Tuning a minibinder against a bacterial Aha1-like protein

The starting design is an 83-residue helical minibinder that rests its second helix, the preceding loop and part of its fourth helix against the target, a bacterial Activator of Hsp90 ATPase homolog 1-like protein. All structures here are predicted, and every verdict on binding is computed from them rather than measured.

Target sequence: MKTLSYSTTINKPQEYVFNKLMDKSVYADWAKAWGEGMTYEGEWKEGGYMSFFDNSRGGTKVVFEVFKPHEYVKAKHIAMVNPQNIEVELTDEMMQKWIGSLEEYNFRKLNDNQTKLEVTMTVDEAFQPMFDGAWPKALGYFKDICES

Starting design: GESPAAQLAREIDEHPDQNFNDPHVFVLVRAVLLAVRDGDDGPAVRAAAARLLDHIGEEEVLALASYLPGVDPEEFRRRLRRR

Backbone model:
Amino acid sequence: MKTLSYSTTINKPQEYVFNKLMDKSVYADWAKAWGEGMTYEGEWKEGGYMSFFDNSRGGTKVVFEVFKPHEYVKAKHIAMVNPQNIEVELTDEMMQKWIGSLEEYNFRKLNDNQTKLEVTMTVDEAFQPMFDGAWPKALGYFKDICES
Amino acid sequence: GESPAAQLAREIDEHPDQNFNDPHVFVLVRAVLLAVRDGDDGPAVRAAAARLLDHIGEEEVLALASYLPGVDPEEFRRRLRRR
Repeated sequence: MKTLSYSTTINKPQEYVFNKLMDKSVYADWAKAWGEGMTYEGEWKEGGYMSFFDNSRGGTKVVFEVFKPHEYVKAKHIAMVNPQNIEVELTDEMMQKWIGSLEEYNFRKLNDNQTKLEVTMTVDEAFQPMFDGAWPKALGYFKDICES
Repeated sequence: GESPAAQLAREIDEHPDQNFNDPHVFVLVRAVLLAVRDGDDGPAVRAAAARLLDHIGEEEVLALASYLPGVDPEEFRRRLRRR
């Protein structure tokens, strides 16, 4: 397991940034860093489940271990799903190492009009290039969405 | 079933906007790069490597390969170009 951190500073209040990250209407616009047509289904709450997927390849399912509105979210990846959002059996050894990965969002208030968003991934090191390629782009898109 | 190389080739053919950041597709890319590192020049690996090269370019492929253990950049480039 390796911890990877990616961050951006957004010139908006903490509550605004948090609510925009949870806004389904903009998700595909910044999640396109991982693929076109990304969507999600589930519940934004502590102990809630959320699947992030697309209709062609499927995706991943998390449980929110910590959910502190406007401040902090910790999600644990617990399964992969098919395009119909049904959990699938993982027979590939590398895909099995995906389960148990952590994804954390910290929304740090720098001042009344500025938030530092930090994303922390705790993953098998083999997945690092995937996130080094995607997270900076996704955070750039998200910053633009927030500040537009 | 279908080898990771054959799966990757099909994935690229079917999704011209593929960026390989999905975990399922990424493990296919990794499997093909490991095969190239190990000197596998079978038809499926060569076809997948050629499609990957055409899709993201040699510089990006080499960057991805640099994350793998035991990669000699000059030898990897030579094996990558064997089509």

On binder helix 2, Pro23, Phe26 and Val27 cover a hydrophobic patch formed by the target's Met94, Met95, Trp98, Phe127, Pro129 and Met130. The binder's Asn19 and Asn21 hydrogen-bond to the backbone of target Ala33, while its Tyr67 reaches target Asp132. Each step mutates the current lead, the best design so far, and is judged against it.

The first step is Asn21Asp. This loop asparagine hydrogen-bonds to the backbone of target Ala33 and lies against Trp34 and Ala134. What Asn21Asp does, in the prediction, is reduce binding, and it is dropped. The variant cannot be placed reliably on the target. Asparagine probably donates its bond to a backbone carbonyl, which aspartate cannot do.

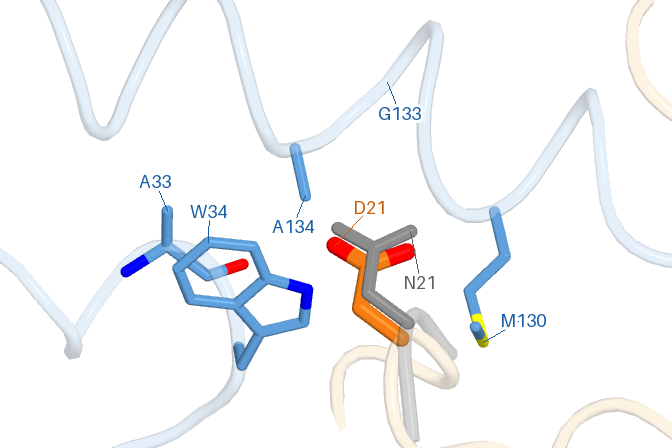
Asn21Asp near target Ala33, Trp34 and Ala134, with the old side chain gray, the new one orange and target residues blue. The close-ups each come from a single predicted structure, whose polar contacts are dashed; the discussion ignores those that don't recur across predictions.

Next is Tyr67Phe, in helix 4, where tyrosine rests on target Gln128 and Pro129 and hydrogen-bonds to Asp132. The variant's predicted affinity decreases, so tyrosine stays. Phenylalanine keeps the ring contacts but has no hydroxyl to offer Asp132, the likely source of the loss.

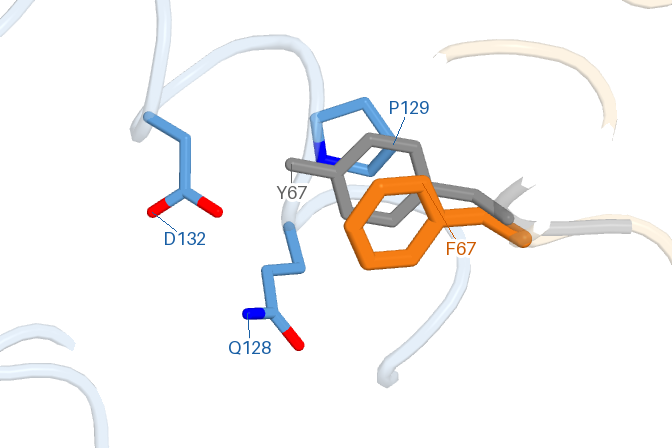
Tyr67Phe beside target Gln128, Pro129 and Asp132.

His24Phe alters a helix 2 residue that only grazes the target's Arg57 and Met95. The mutation appears to have little effect on modelled binding and is not kept. The new ring settles against target Met80 and Met95, but nonpolar contact alone seems to earn little here.

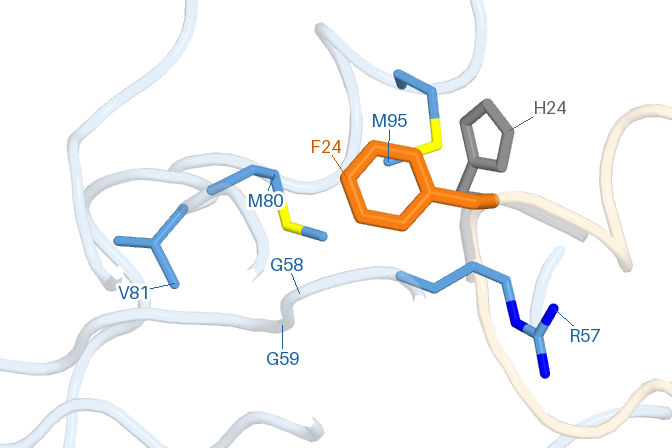
His24Phe with target Arg57, Met80 and Met95.

Asp22Ala/Leu64Met changes a loop residue that brushes target Trp34 and Met130 and a helix 4 residue that brushes Pro129. With both in place, computed binding stays about level, and the lead is unchanged. Ala22 remains marginal and Met64 finds no lasting partner, although binder His15 and Asp17 gain contacts with target loops. Neither original side chain seems to contribute much at this stage.

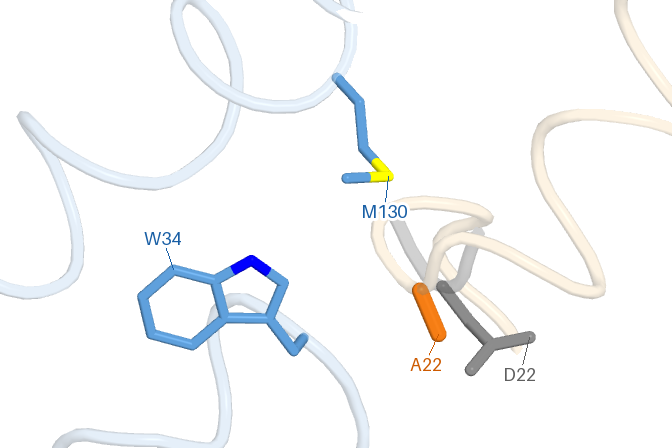
Asp22Ala near target Trp34 and Met130.

His24Arg returns to the histidine at the fringe of target Arg57 and Met95. The predicted effect is to boost binding, and the variant becomes the current lead. Arginine lies along Met80 and Met95, as phenylalanine did, but also hydrogen-bonds to the backbone of Arg57. The comparison suggests that this site rewards a long, greasy stem ending in a hydrogen-bond donor.

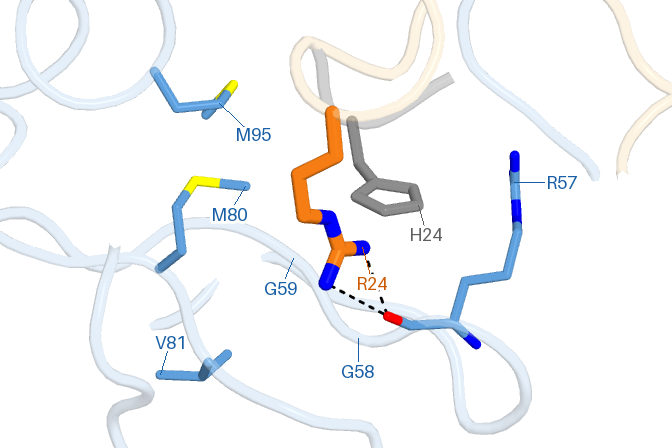
His24Arg among target Arg57, Gly58, Met80, Val81 and Met95.

Arg30Met replaces a helix 2 arginine that leans on target Ala126. Modelled affinity decreases sharply, and Arg30 is retained. No dependable bound arrangement emerges, and the arginine's modest contact does not explain so large an effect.

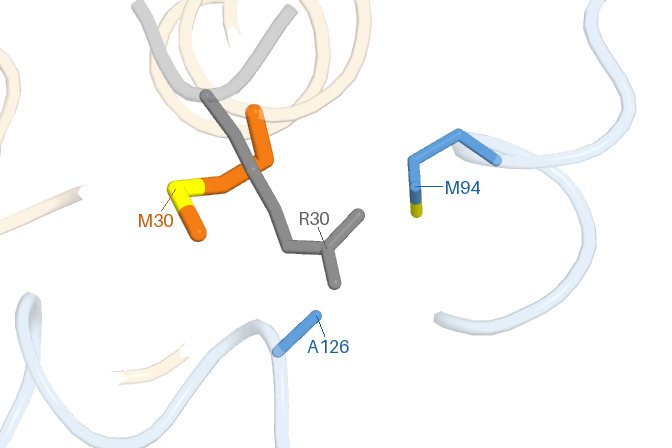
Arg30Met next to target Met94 and Ala126.

Asn19Asp changes a loop residue that, in the current lead, hydrogen-bonds to the backbone of target Trp34. It appears to impair binding in the model and is set aside. Aspartate merely skims the target from Lys32 to Gly35, and binder Gln18 loses a hydrogen bond to target Arg57. As at position 21, the backbone probably needs a donor.

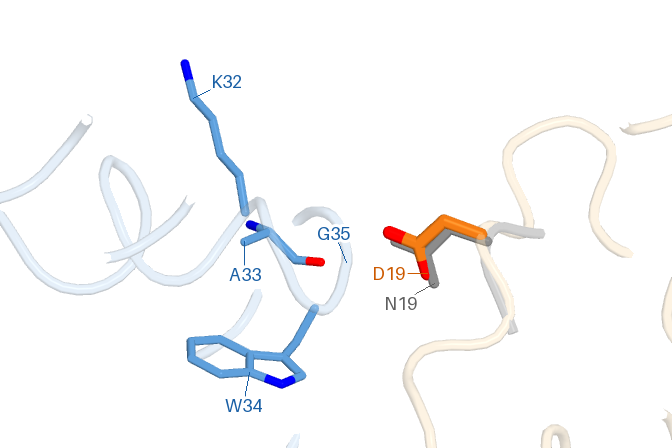
Asn19Asp alongside target Lys32, Ala33, Trp34 and Gly35.

Phe26Lys exchanges the helix 2 ring that sits on target Pro129 and Met130. With lysine in place, predicted binding falls steeply, and the mutation is discarded. The complex no longer has a well-defined geometry. Presumably a flexible, charged side chain cannot cover this nonpolar surface without a heavy cost in lost hydration.

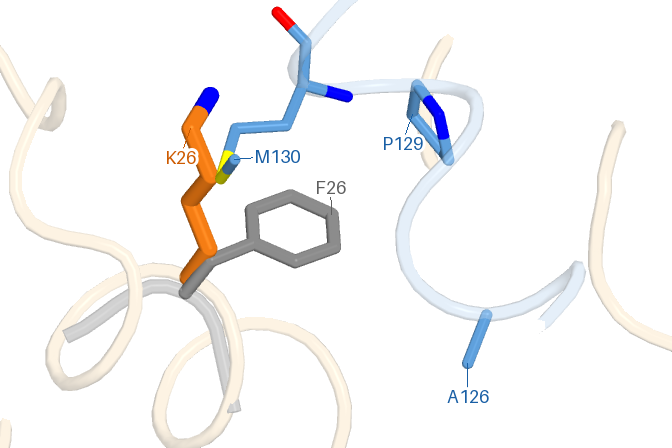
Phe26Lys laid onto the earlier design's pose, with target Ala126, Pro129 and Met130.

Glu11Val falls in helix 1, where glutamate makes only glancing contact with target Arg57. The mutation reduces computed binding and is not adopted. Valine has no consistent contact with the target. It may be too short to reach the arginine, and its branched side chain is also less suited to a helix.

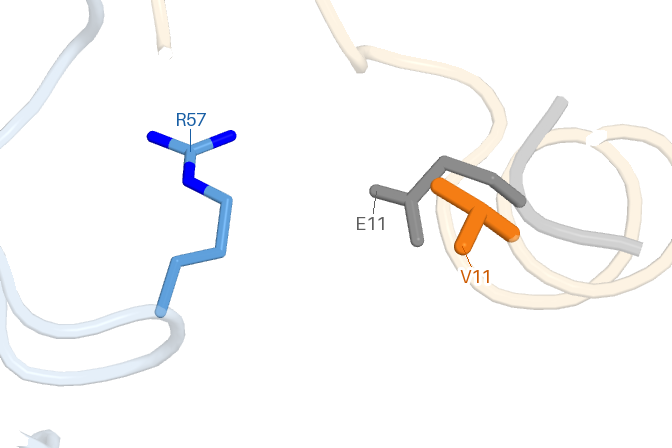
Glu11Val opposite target Arg57.

Asn21Asp is now tried in the lead carrying Arg24, where the asparagine bonds to the target's Ala33 backbone and touches Trp34 and Met130. The variant's predicted affinity decreases greatly, so Asn21 stays. Aspartate keeps the packing but loses the hydrogen bond, and binder Gln18 lets go of target Arg57. Since the two side chains are nearly the same shape, the likely causes are the missing donor and a charge placed beside nonpolar groups.

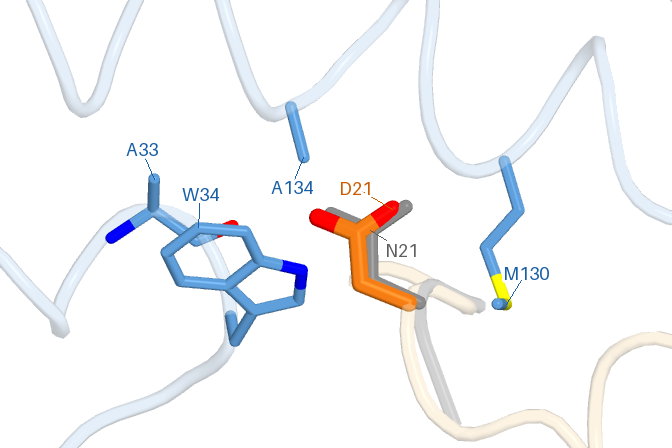
Asn21Asp with target Ala33, Trp34, Met130 and Ala134.

Asn21Ala/Tyr67Phe alters both that asparagine and the tyrosine bonded to target Asp132. The pair appears to impair modelled binding and is rejected. Ala21 touches only Trp34, Phe67 keeps Gln128 and Pro129, and both positions lose their hydrogen bonds. Tyr67Phe was already unfavorable alone, so the alanine's share cannot be read from this result.

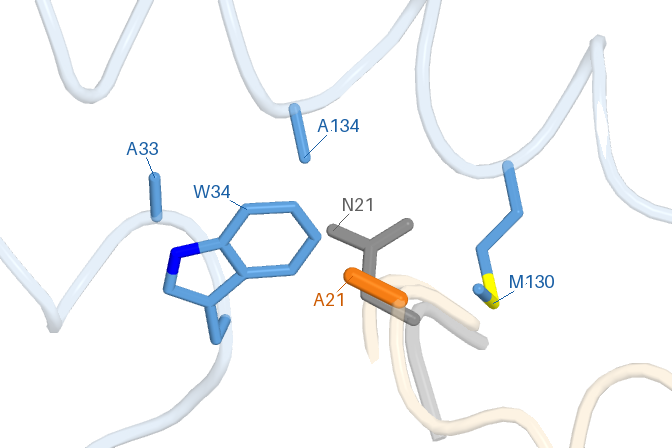
Asn21Ala near target Ala33, Trp34 and Met130.

Glu11Tyr/Phe20Leu combines changes to the glutamate at the edge of target Arg57 and to a loop phenylalanine that just reaches Met130. With these in place, predicted binding rises, and both pass into the current lead. Tyr11 lies against Arg57, while Leu20 has no regular target contact. Binder Gln18 gives up its hydrogen bond to Arg57 and gains one to the Glu36 backbone. An aromatic ring is a natural partner for arginine and reaches farther than valine, but neither mutation is tested alone, so the credit belongs to the pair.

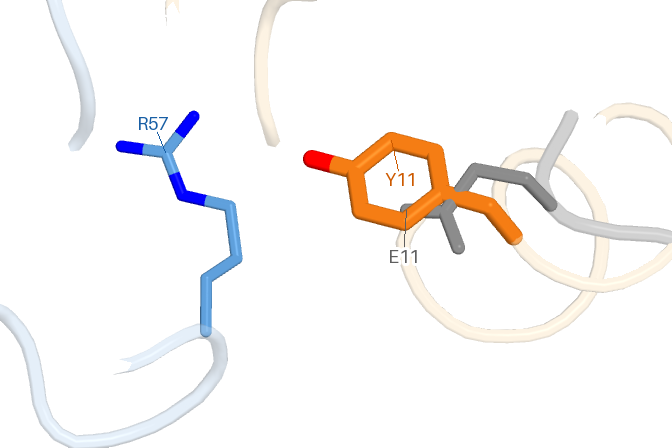
Glu11Tyr facing target Arg57.

Pro23Gln changes the helix 2 proline nestled among target Met80, Met95, Trp98 and Met130. What it does to computed binding is leave it about as it was, and proline remains. Glutamine keeps those neighbors and adds Phe127. Its methylene groups probably supply similar packing, so the proline ring does not seem essential.

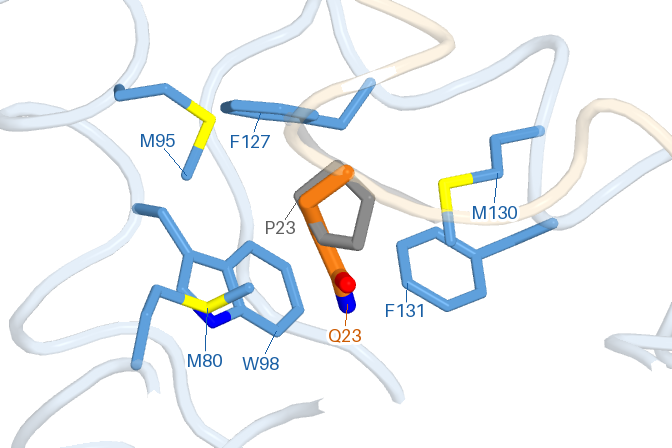
Pro23Gln amid target Met80, Met95, Trp98, Phe127 and Met130.

Gln18Glu affects a loop residue that contacts target Gly35, Glu36 and Arg57 and hydrogen-bonds to Ser56 and the Glu36 backbone. Predicted affinity decreases severely, and the lead keeps glutamine. Glutamate holds on to Ser56 and forms a salt bridge with Arg57, but loses Gly35 and Glu36. Repulsion from Glu36 and the lost backbone bond plausibly outweigh the new ion pair.

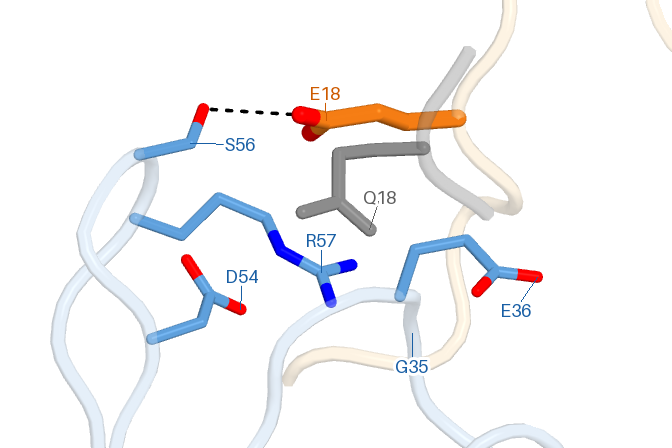
Gln18Glu among target Gly35, Glu36, Asp54, Ser56 and Arg57.

Val27Asp/Leu64Lys replaces the valine seated on target Met94, Met95 and Phe127, along with the leucine that skirts Pro129. The pair appears to impair binding badly in the model and is abandoned. No trustworthy complex is predicted. Burying aspartate in the hydrophobic patch is the likelier cause, though the lysine's part is not separated out.

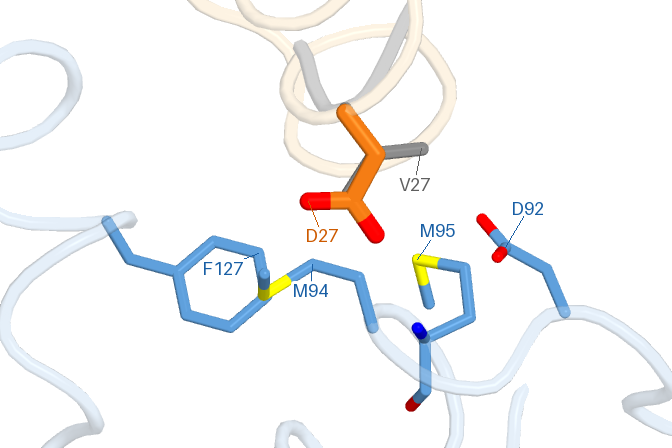
Val27Asp laid onto the earlier design's pose, with target Asp92, Met94, Met95 and Phe127.

Ala63Arg lengthens a helix 4 residue that has no sustained contact with the target. With arginine in place, predicted binding rises, and the variant becomes the current lead. Arg63 hydrogen-bonds to the backbone of target Pro129, while binder Leu64 closes onto that proline and Asn21 onto target Ala134. The long side chain probably secures an edge of the interface that alanine could not reach.

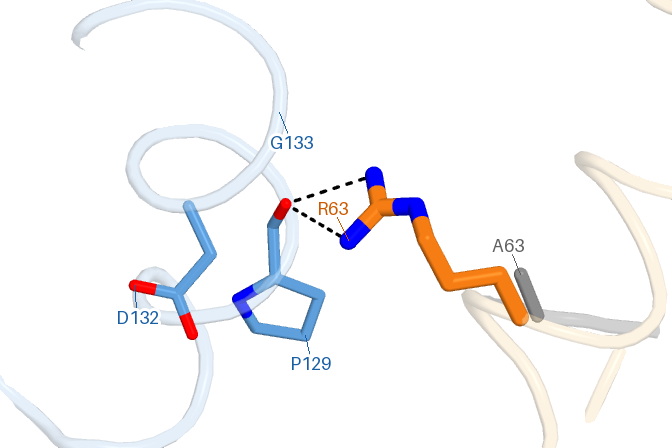
Ala63Arg near target Pro129, Asp132 and Gly133.

This lead is the best design overall. It carries Glu11Tyr/Phe20Leu/His24Arg/Ala63Arg, has a confidently modelled interface and is predicted to bind far better than the starting design.

Final design: GESPAAQLARYIDEHPDQNLNDPRVFVLVRAVLLAVRDGDDGPAVRAAAARLLDHIGEEEVLRLASYLPGVDPEEFRRRLRRR

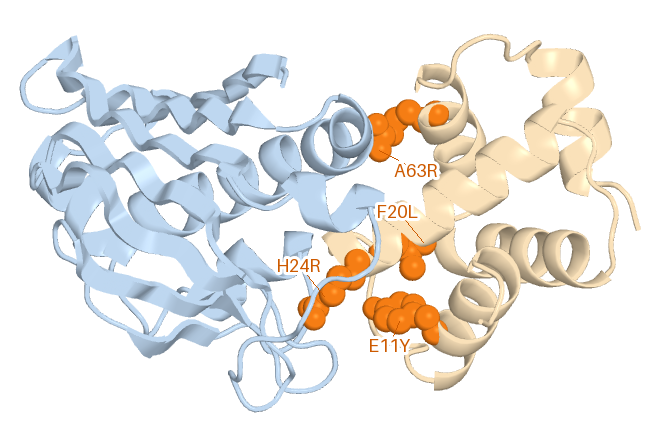
The final complex, with the target pale blue, the binder pale orange and side chains that differ from the start as orange spheres.

The predictions favor an uncharged center ringed by hydrogen-bond donors. At the center, binder Phe26 and Val27 provide nonpolar cover for the target's Pro129, Met130, Met94, Met95 and Phe127, while position 23 accepts proline or glutamine. Around it, the amides of binder Gln18, Asn19 and Asn21 suit the target backbone from Lys32 to Glu36. Arginine is favored at 24, reaching the backbone of target Arg57 and Val81, and at 63, reaching that of Pro129. Tyr67 is preferred with its hydroxyl toward target Asp132, and Arg30 is best retained, although the reason is unclear. Tyr11 against target Arg57 is favored in combination with Leu20.

The predictions argue against turning the loop amides into acids, even when a salt bridge results, and against placing charge on the hydrophobic patch. They also disfavor valine at 11, and extra nonpolar contact alone brings no clear gain at 24.